Target, a DUF3859 domain-containing protein from Hyphomicrobiales: MNDARSRALVAALAAALAASGFGAGTAAAHPTAEILDWGPIVGRRAPEAPLGTGGTGLAPAVPMSHQRYLDRTDAIEARLCRSFGVKLRILPGAGEPEPGAVVVRVLHPTFTGPDGATSAEDDFASAIVFGQTHVGFTFDHDWEMRPGDWTFVVAAGGAIVATKRFHVALPPPGSPTSDCGGGTS

Starting design, a 94-residue minibinder: GVVEKLKKLKEEYGYDLTDEQIEEALEKIMEADSLEEIANIAAKLGVSLDPEGLEEFFDILKEKLKEKFSEEAIDLIIKEAKENVGKFSFNIFR

Predicted starting complex, target first:
Amino acid sequence: MNDARSRALVAALAAALAASGFGAGTAAAHPTAEILDWGPIVGRRAPEAPLGTGGTGLAPAVPMSHQRYLDRTDAIEARLCRSFGVKLRILPGAGEPEPGAVVVRVLHPTFTGPDGATSAEDDFASAIVFGQTHVGFTFDHDWEMRPGDWTFVVAAGGAIVATKRFHVALPPPGSPTSDCGGGTS
Amino acid sequence: GVVEKLKKLKEEYGYDLTDEQIEEALEKIMEADSLEEIANIAAKLGVSLDPEGLEEFFDILKEKLKEKFSEEAIDLIIKEAKENVGKFSFNIFR
């Protein structure tokens, strides 16, 4: 069974981003967001999350647990299994209920996947639970490890509520490689 | 109590809930008039736990639910809450 709810949330992100020309004075009671933490993250990603993965990229989006931010930095070394992102607190608009989810667009340098398909963005949704959520990106494949500016654009309630830029760099030549899930630490 | 147990369990999984957030969620569960609403709030409390953590969470929650609900109602709530947890896309990393 396809998850129509997740696909609807991703489509709503596209509409919200297309409407980014709205003037600030036209959204009287939209949500706001506070970035509570950011940077490289360690955690345990679910091996699969068929429900609610809703991404538009070349690989699936999955839940993470046990997340912990290592450093509060915008500088990210691209390594296999390196995760990075943001912890968000979402505040509802005055007199409005808490929104159910954020929708995220990760803008990045162009990926070229193994099939030759290309993408410069990844869209996905994340539920808001007790006013908070974490969203991020993990380098699962070498073709995702593209240096440059990476930008998270976060929407809730039909409005962009946060934008966070990271600067991704390759490690210096000769640096130790990481091995996602295949090695012992 | 139940609040302390839930807070400790959620802290173990890297998701900080305040005492007020846990108490508010439990109050809403005990005030709700539909099993669907109760199951949704319960699922939100259990989201991001692995299968072992979820079993412990539901054992704790069942202890609280016994204060108001029959065992039959609790079984329905837990069954629906477990299904609902699987539907949340929470803490998503691409």

The site is a set of target strands and their flanking loops. The binder's tail, S89 to R94, lies along it, hydrogen bonding to the backbone of target V62, M64, A127 and G136, while the binder's helical body gathers around target F130. All structures and outcomes here come from a prediction model, and real binding may differ.

What happens when the binder takes L45→Q and I92→Q? The design comes out far behind the start in the prediction. L45 rested on target F130, and I92 sat among target A61, P63 and F124. With glutamines there, the model cannot place the binder reliably, perhaps because amides suit these greasy surfaces poorly.

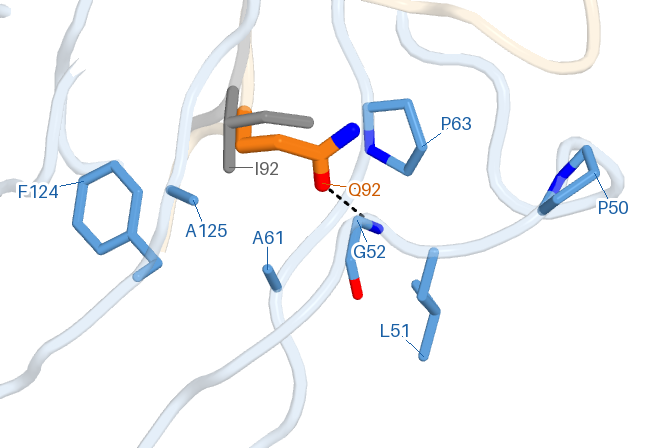
I92→Q, with the old side chain gray, the new one orange, and target residues including A61, P63 and F124 blue. Only one of the repeated predictions is pictured each time, with dashes for its possible hydrogen bonds; some don't hold up in repeat predictions, and the text doesn't count them.

How about E12→N with N91→L? This also falls far behind. E12, in the first helix, only grazed target H66, but N91 hydrogen bonded to target M64, S126 and H134. Leucine has no polar side chain to offer, a possible cause, though there is no dependable pose to inspect.

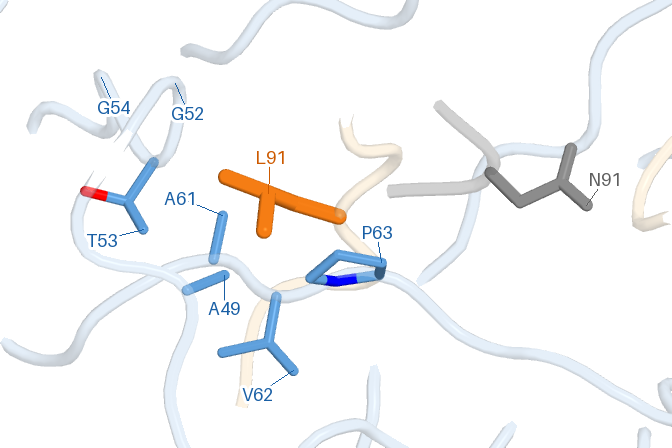
N91→L, laid onto the earlier design's pose, near target A61, V62 and P63.

What do K10→Y and S89→G do? They come out far ahead, and both carry forward in the best design so far. In the first helix, K10 had no lasting contact, whereas tyrosine meets target F130, a plausible aromatic pairing. Glycine gives up the backbone bond to target A127, which binder F90 now makes, and binder G14 gains a bond to target K87. Either mutation could be responsible.

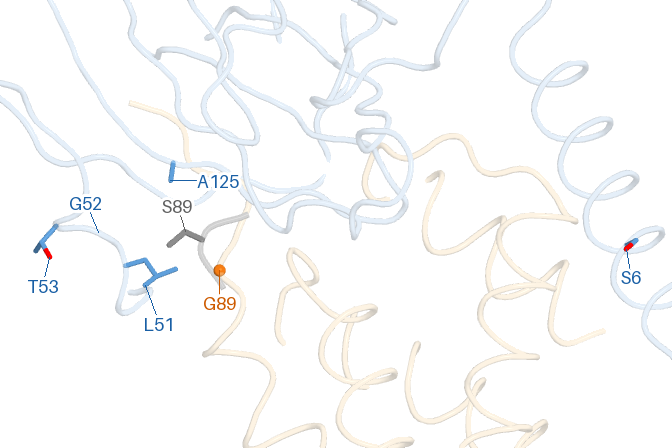
S89→G near target L51, G52 and A125.

Where do E12→P and D16→F leave us? Far behind the best design so far, with no reliable placement. E12 had come to lean on target H66, and the binder's loop residue D16 formed a salt bridge with target K87. Proline may disturb the helix, and phenylalanine cannot pair with a charge.

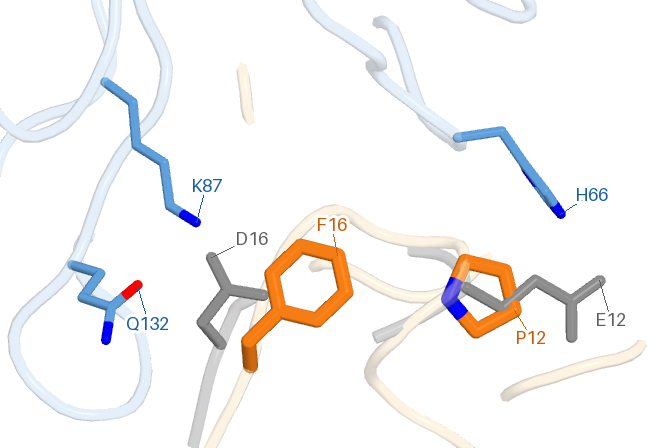
E12→P and D16→F with target H66, K87 and Q132.

And A42→I with F90→S? This design comes out ahead and becomes the best design so far, keeping both. Position 42, in the third helix, makes no stable contact either way. Serine sheds the ring's packing against target P63 and M64 but retains the backbone bond to target A127. The contacts do not explain the gain.

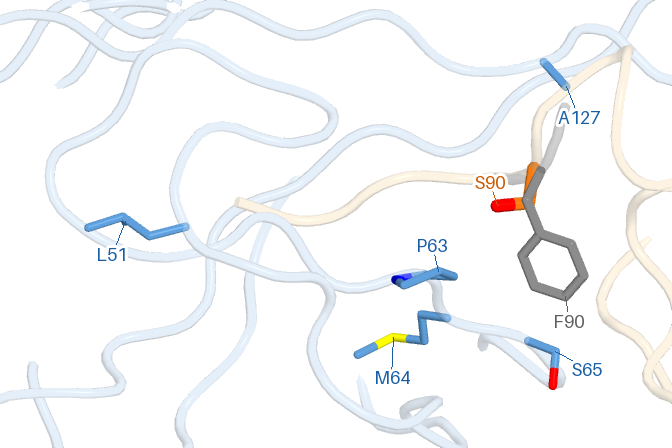
F90→S beside target P63, M64 and A127.

What follows from Y10→E and F88→M? The prediction puts them far behind. Methionine, just before the tail, settles more closely on target A127, but glutamate leaves target F130, and binder G14 loses its bonds to target K87 and H134. Losing the aromatic pairing may outweigh the new packing.

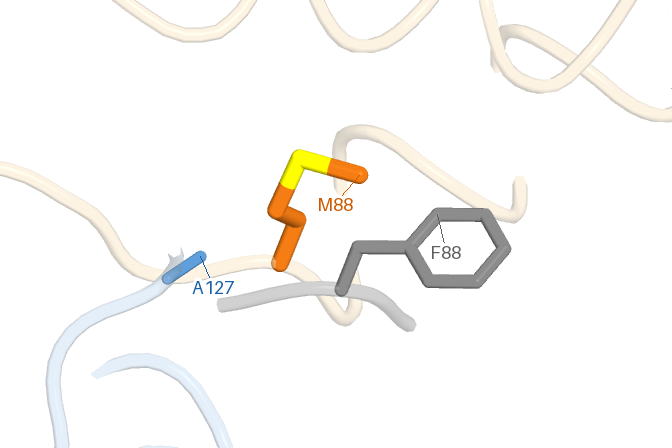
F88→M beside target A127.

How does the tail take N91→Y and I92→K? The design lands far behind. Tyrosine spreads over target A127, V129 and T133 but gives up asparagine's bonds to target M64, Q67 and S126. Lysine touches only target A61, leaving P63, F124 and A125, a nonpolar patch that probably suits a charge poorly.

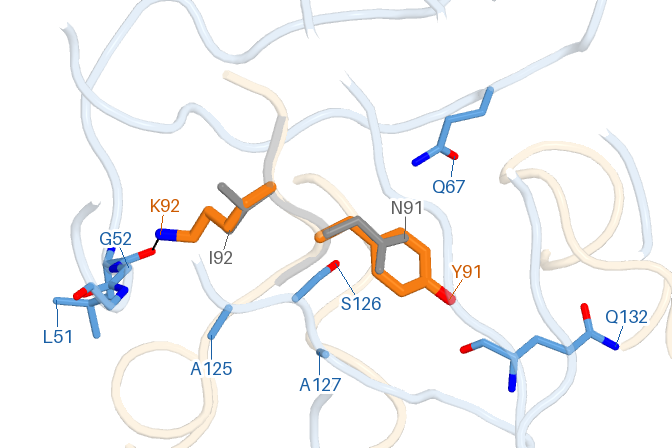
N91→Y and I92→K among target Q67, A125, S126 and A127.

What about L17→H with K44→E? They finish far behind. Histidine, in a binder loop, still meets target F130, and binder position 44, in the third helix, still only brushes target V129. Those contacts explain little, although neighbouring binder residues G14, Y15 and D16 each lose some hold, suggesting a shifted loop.

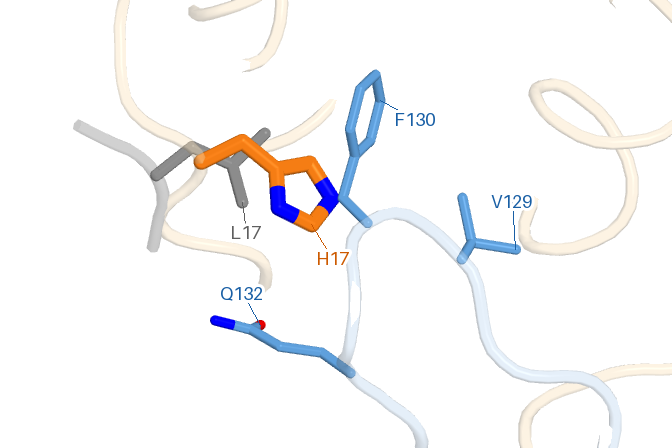
L17→H with target V129, F130 and Q132.

How do two phenylalanines, Y10→F and L17→F, fare? They too come out far behind. F17 reaches beyond target F130 to V129 and Q132, yet F10 loses touch with target F130, and binder S90 loses its bond to target A127. Apparently a ring at position 10 does not guarantee tyrosine's contact.

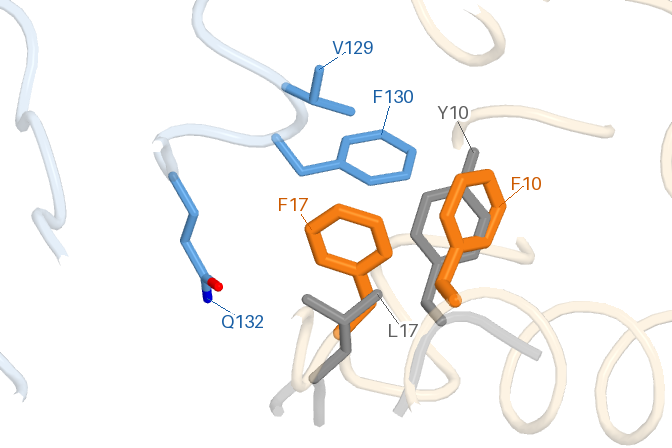
Y10→F and L17→F with target V129, F130 and Q132.

And phenylalanines in the tail, S90→F and N91→F? The design comes out behind. The rings find target P63 and T133 respectively, but the old hydrogen bonds to target M64, Q67, S126 and A127 go. Packing seems a poor exchange for that polar network.

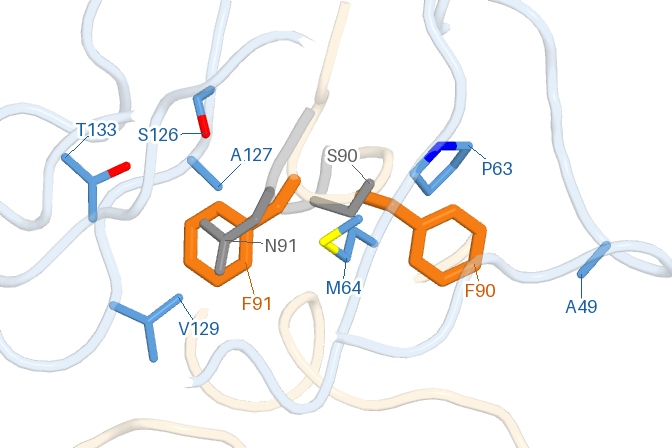
S90→F and N91→F near target P63, A127 and T133.

What comes of Y15→W with S90→T? The pair trails far behind. In the binder loop, tryptophan keeps tyrosine's partners, target V129, Q132 and H134, and adds T133. Threonine keeps the bond to target A127 and adds packing on P63. Binder Y13 and N91 lose some packing, but the contacts hardly account for so large a drop.

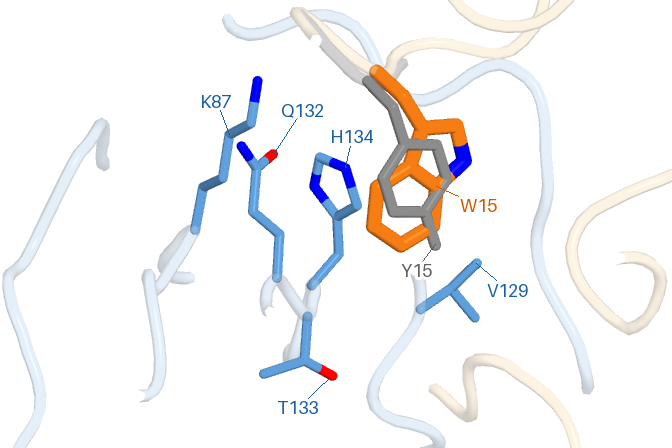
Y15→W among target V129, Q132, T133 and H134.

Where would you place Y10→T with F93→Y? The prediction places it far behind. Threonine still touches target F130. Tyrosine stays in the pocket that F93 filled, lined by target I41, M64 and V135, but loses target Q67 and S83. Its hydroxyl may fit awkwardly there, though the two mutations cannot be separated.

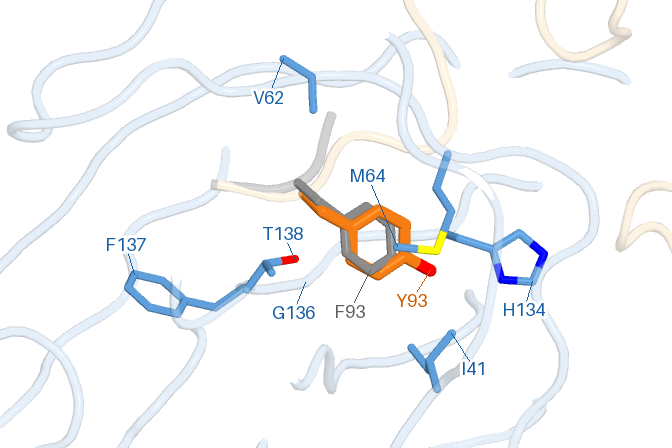
F93→Y among target I41, M64, H134 and G136.

What if L45→Q is paired with I92→F? This comes out behind. Glutamine maintains leucine's contact with target F130. Phenylalanine keeps target P63 but trades F124 and A125 for loop residues such as L51 and A61, and loses the backbone bond to target S126. The ring may be too bulky for isoleucine's seat.

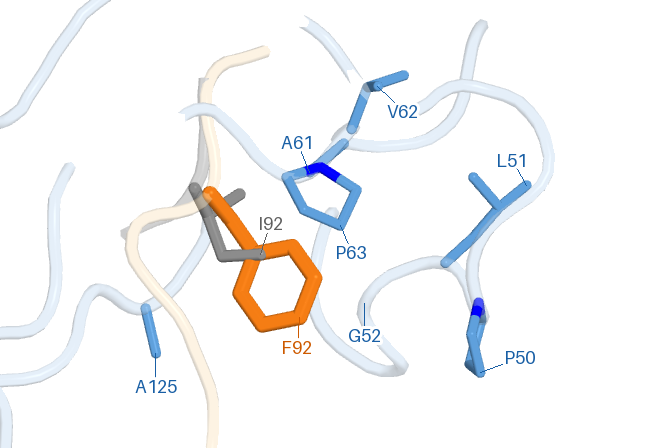
I92→F near target L51, A61, V62 and P63.

How do K28→L and F93→I compare? They fall behind as well. Leucine removes the second helix's salt bridge to target E98. Isoleucine remains in the pocket but no longer reaches target I41, Q67 or S83, and the backbone bond to target V62 disappears. Both losses plausibly matter.

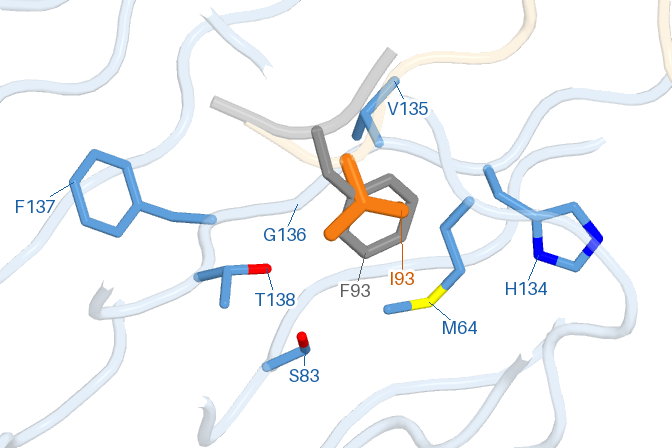
F93→I with target M64, S83, V135 and F137.

What is the effect of Y10→R and K28→G? The design ends up far behind. Neither new residue holds on to the target, so the packing on target F130 and the salt bridge to target E98 vanish together. Binder Y13 also leaves target S65 and H66, suggesting that the first helix shifts.

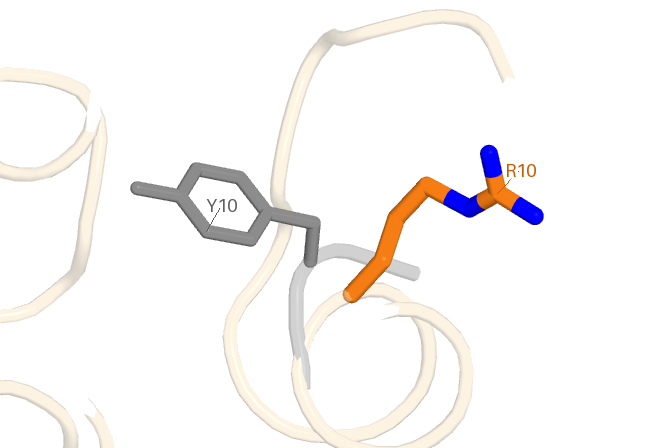
Y10→R, with the old binder laid onto the new pose and no target residue near enough to draw.

What about glutamines, Y10→Q and F93→Q? They come out far behind, and the model finds no trustworthy arrangement. The rings that met target F130 and filled the pocket at target I41 and M64 are both gone, and flexible amides are presumably poor substitutes.

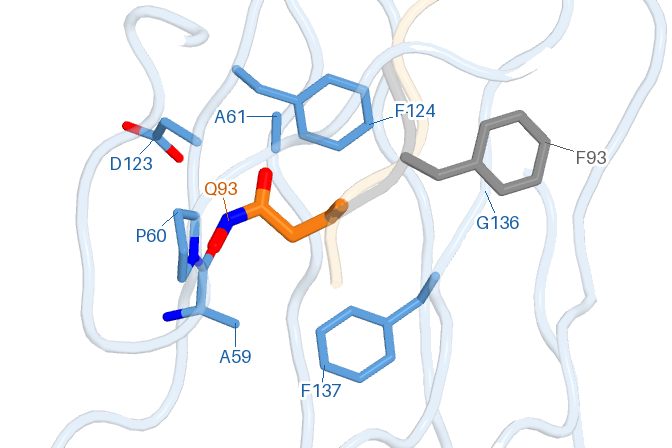
F93→Q near target F124, G136 and F137.

How does K44→Q with I92→L turn out? It comes out about level, and neither mutation is kept. Glutamine, like lysine, just skims target V129. Leucine retains target P63 while moving from F124 and A125 to A61 and V62, so a similarly sized aliphatic side chain seems tolerated.

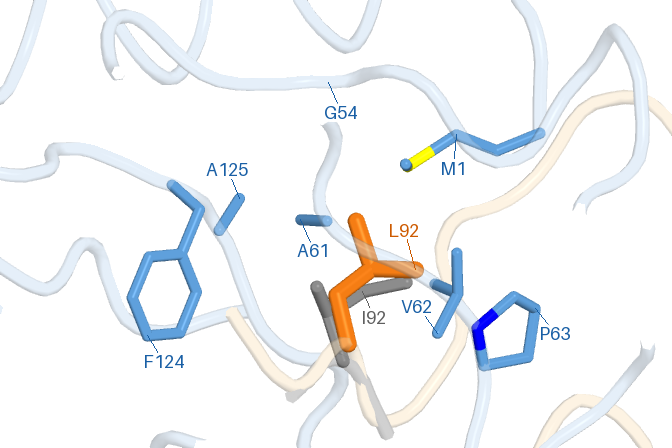
I92→L among target A61, V62, P63 and F124.

And N91→F with I92→A? This design lands behind. Phenylalanine lies against target V62, P63 and H134, with a backbone bond to V62 replacing asparagine's network. Alanine bonds to the backbone of target G136 but supplies none of isoleucine's packing. The tail appears to reseat itself less favorably.

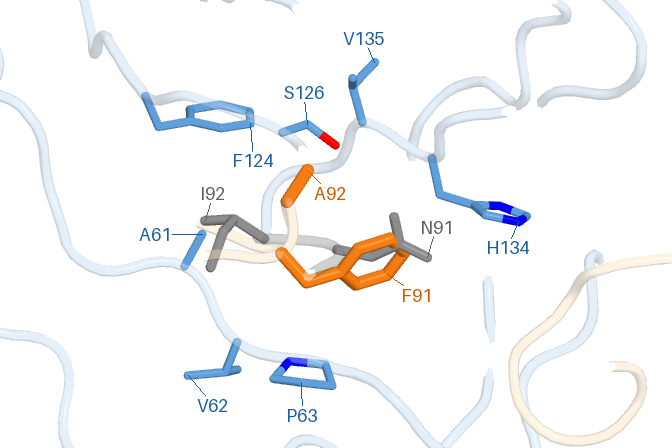
N91→F and I92→A with target V62, P63, F124 and H134.

The best design overall carries K10→Y, A42→I, S89→G and F90→S, and comes out far ahead of the start, with a confidently predicted interface: GVVEKLKKLYEEYGYDLTDEQIEEALEKIMEADSLEEIANIIAKLGVSLDPEGLEEFFDILKEKLKEKFSEEAIDLIIKEAKENVGKFGSNIFR

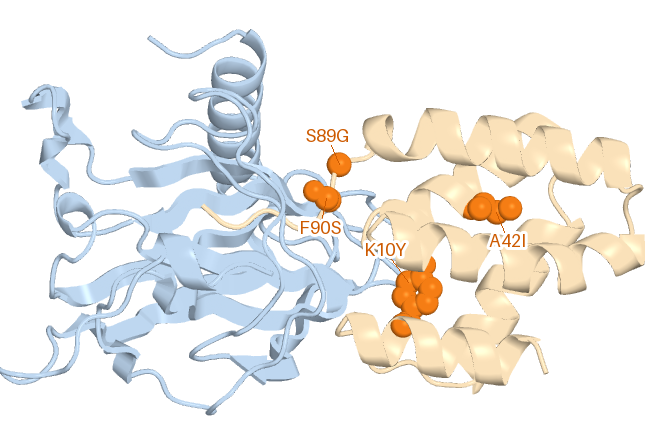
The whole final complex, with the target pale blue, the binder pale orange and side chains that differ from the start as orange spheres.

What, then, does this target want? Since the mutations come in pairs, single-position lessons are inferences. The predictions favor a binder tail with small residues at 89 and 90, glycine and serine, then a hydrogen-bonding asparagine at 91, isoleucine or leucine at 92, and phenylalanine at 93 for the pocket at target I41 and M64. Binder R94, never varied, pairs with target D122, D140 and E144.

In the binder's body, they favor Y10, L17 and L45 around target F130, Y15 against target V129 and H134, and the charges of D16 and K28 opposite target K87 and E98. They disfavor replacing binder Y10 or F93, removing those salt bridges, putting hydrophobic bulk at 91, or making 92 polar, tiny or aromatic. Added packing repeatedly fails to bring a design ahead when the tail's hydrogen bonds are lost along the way.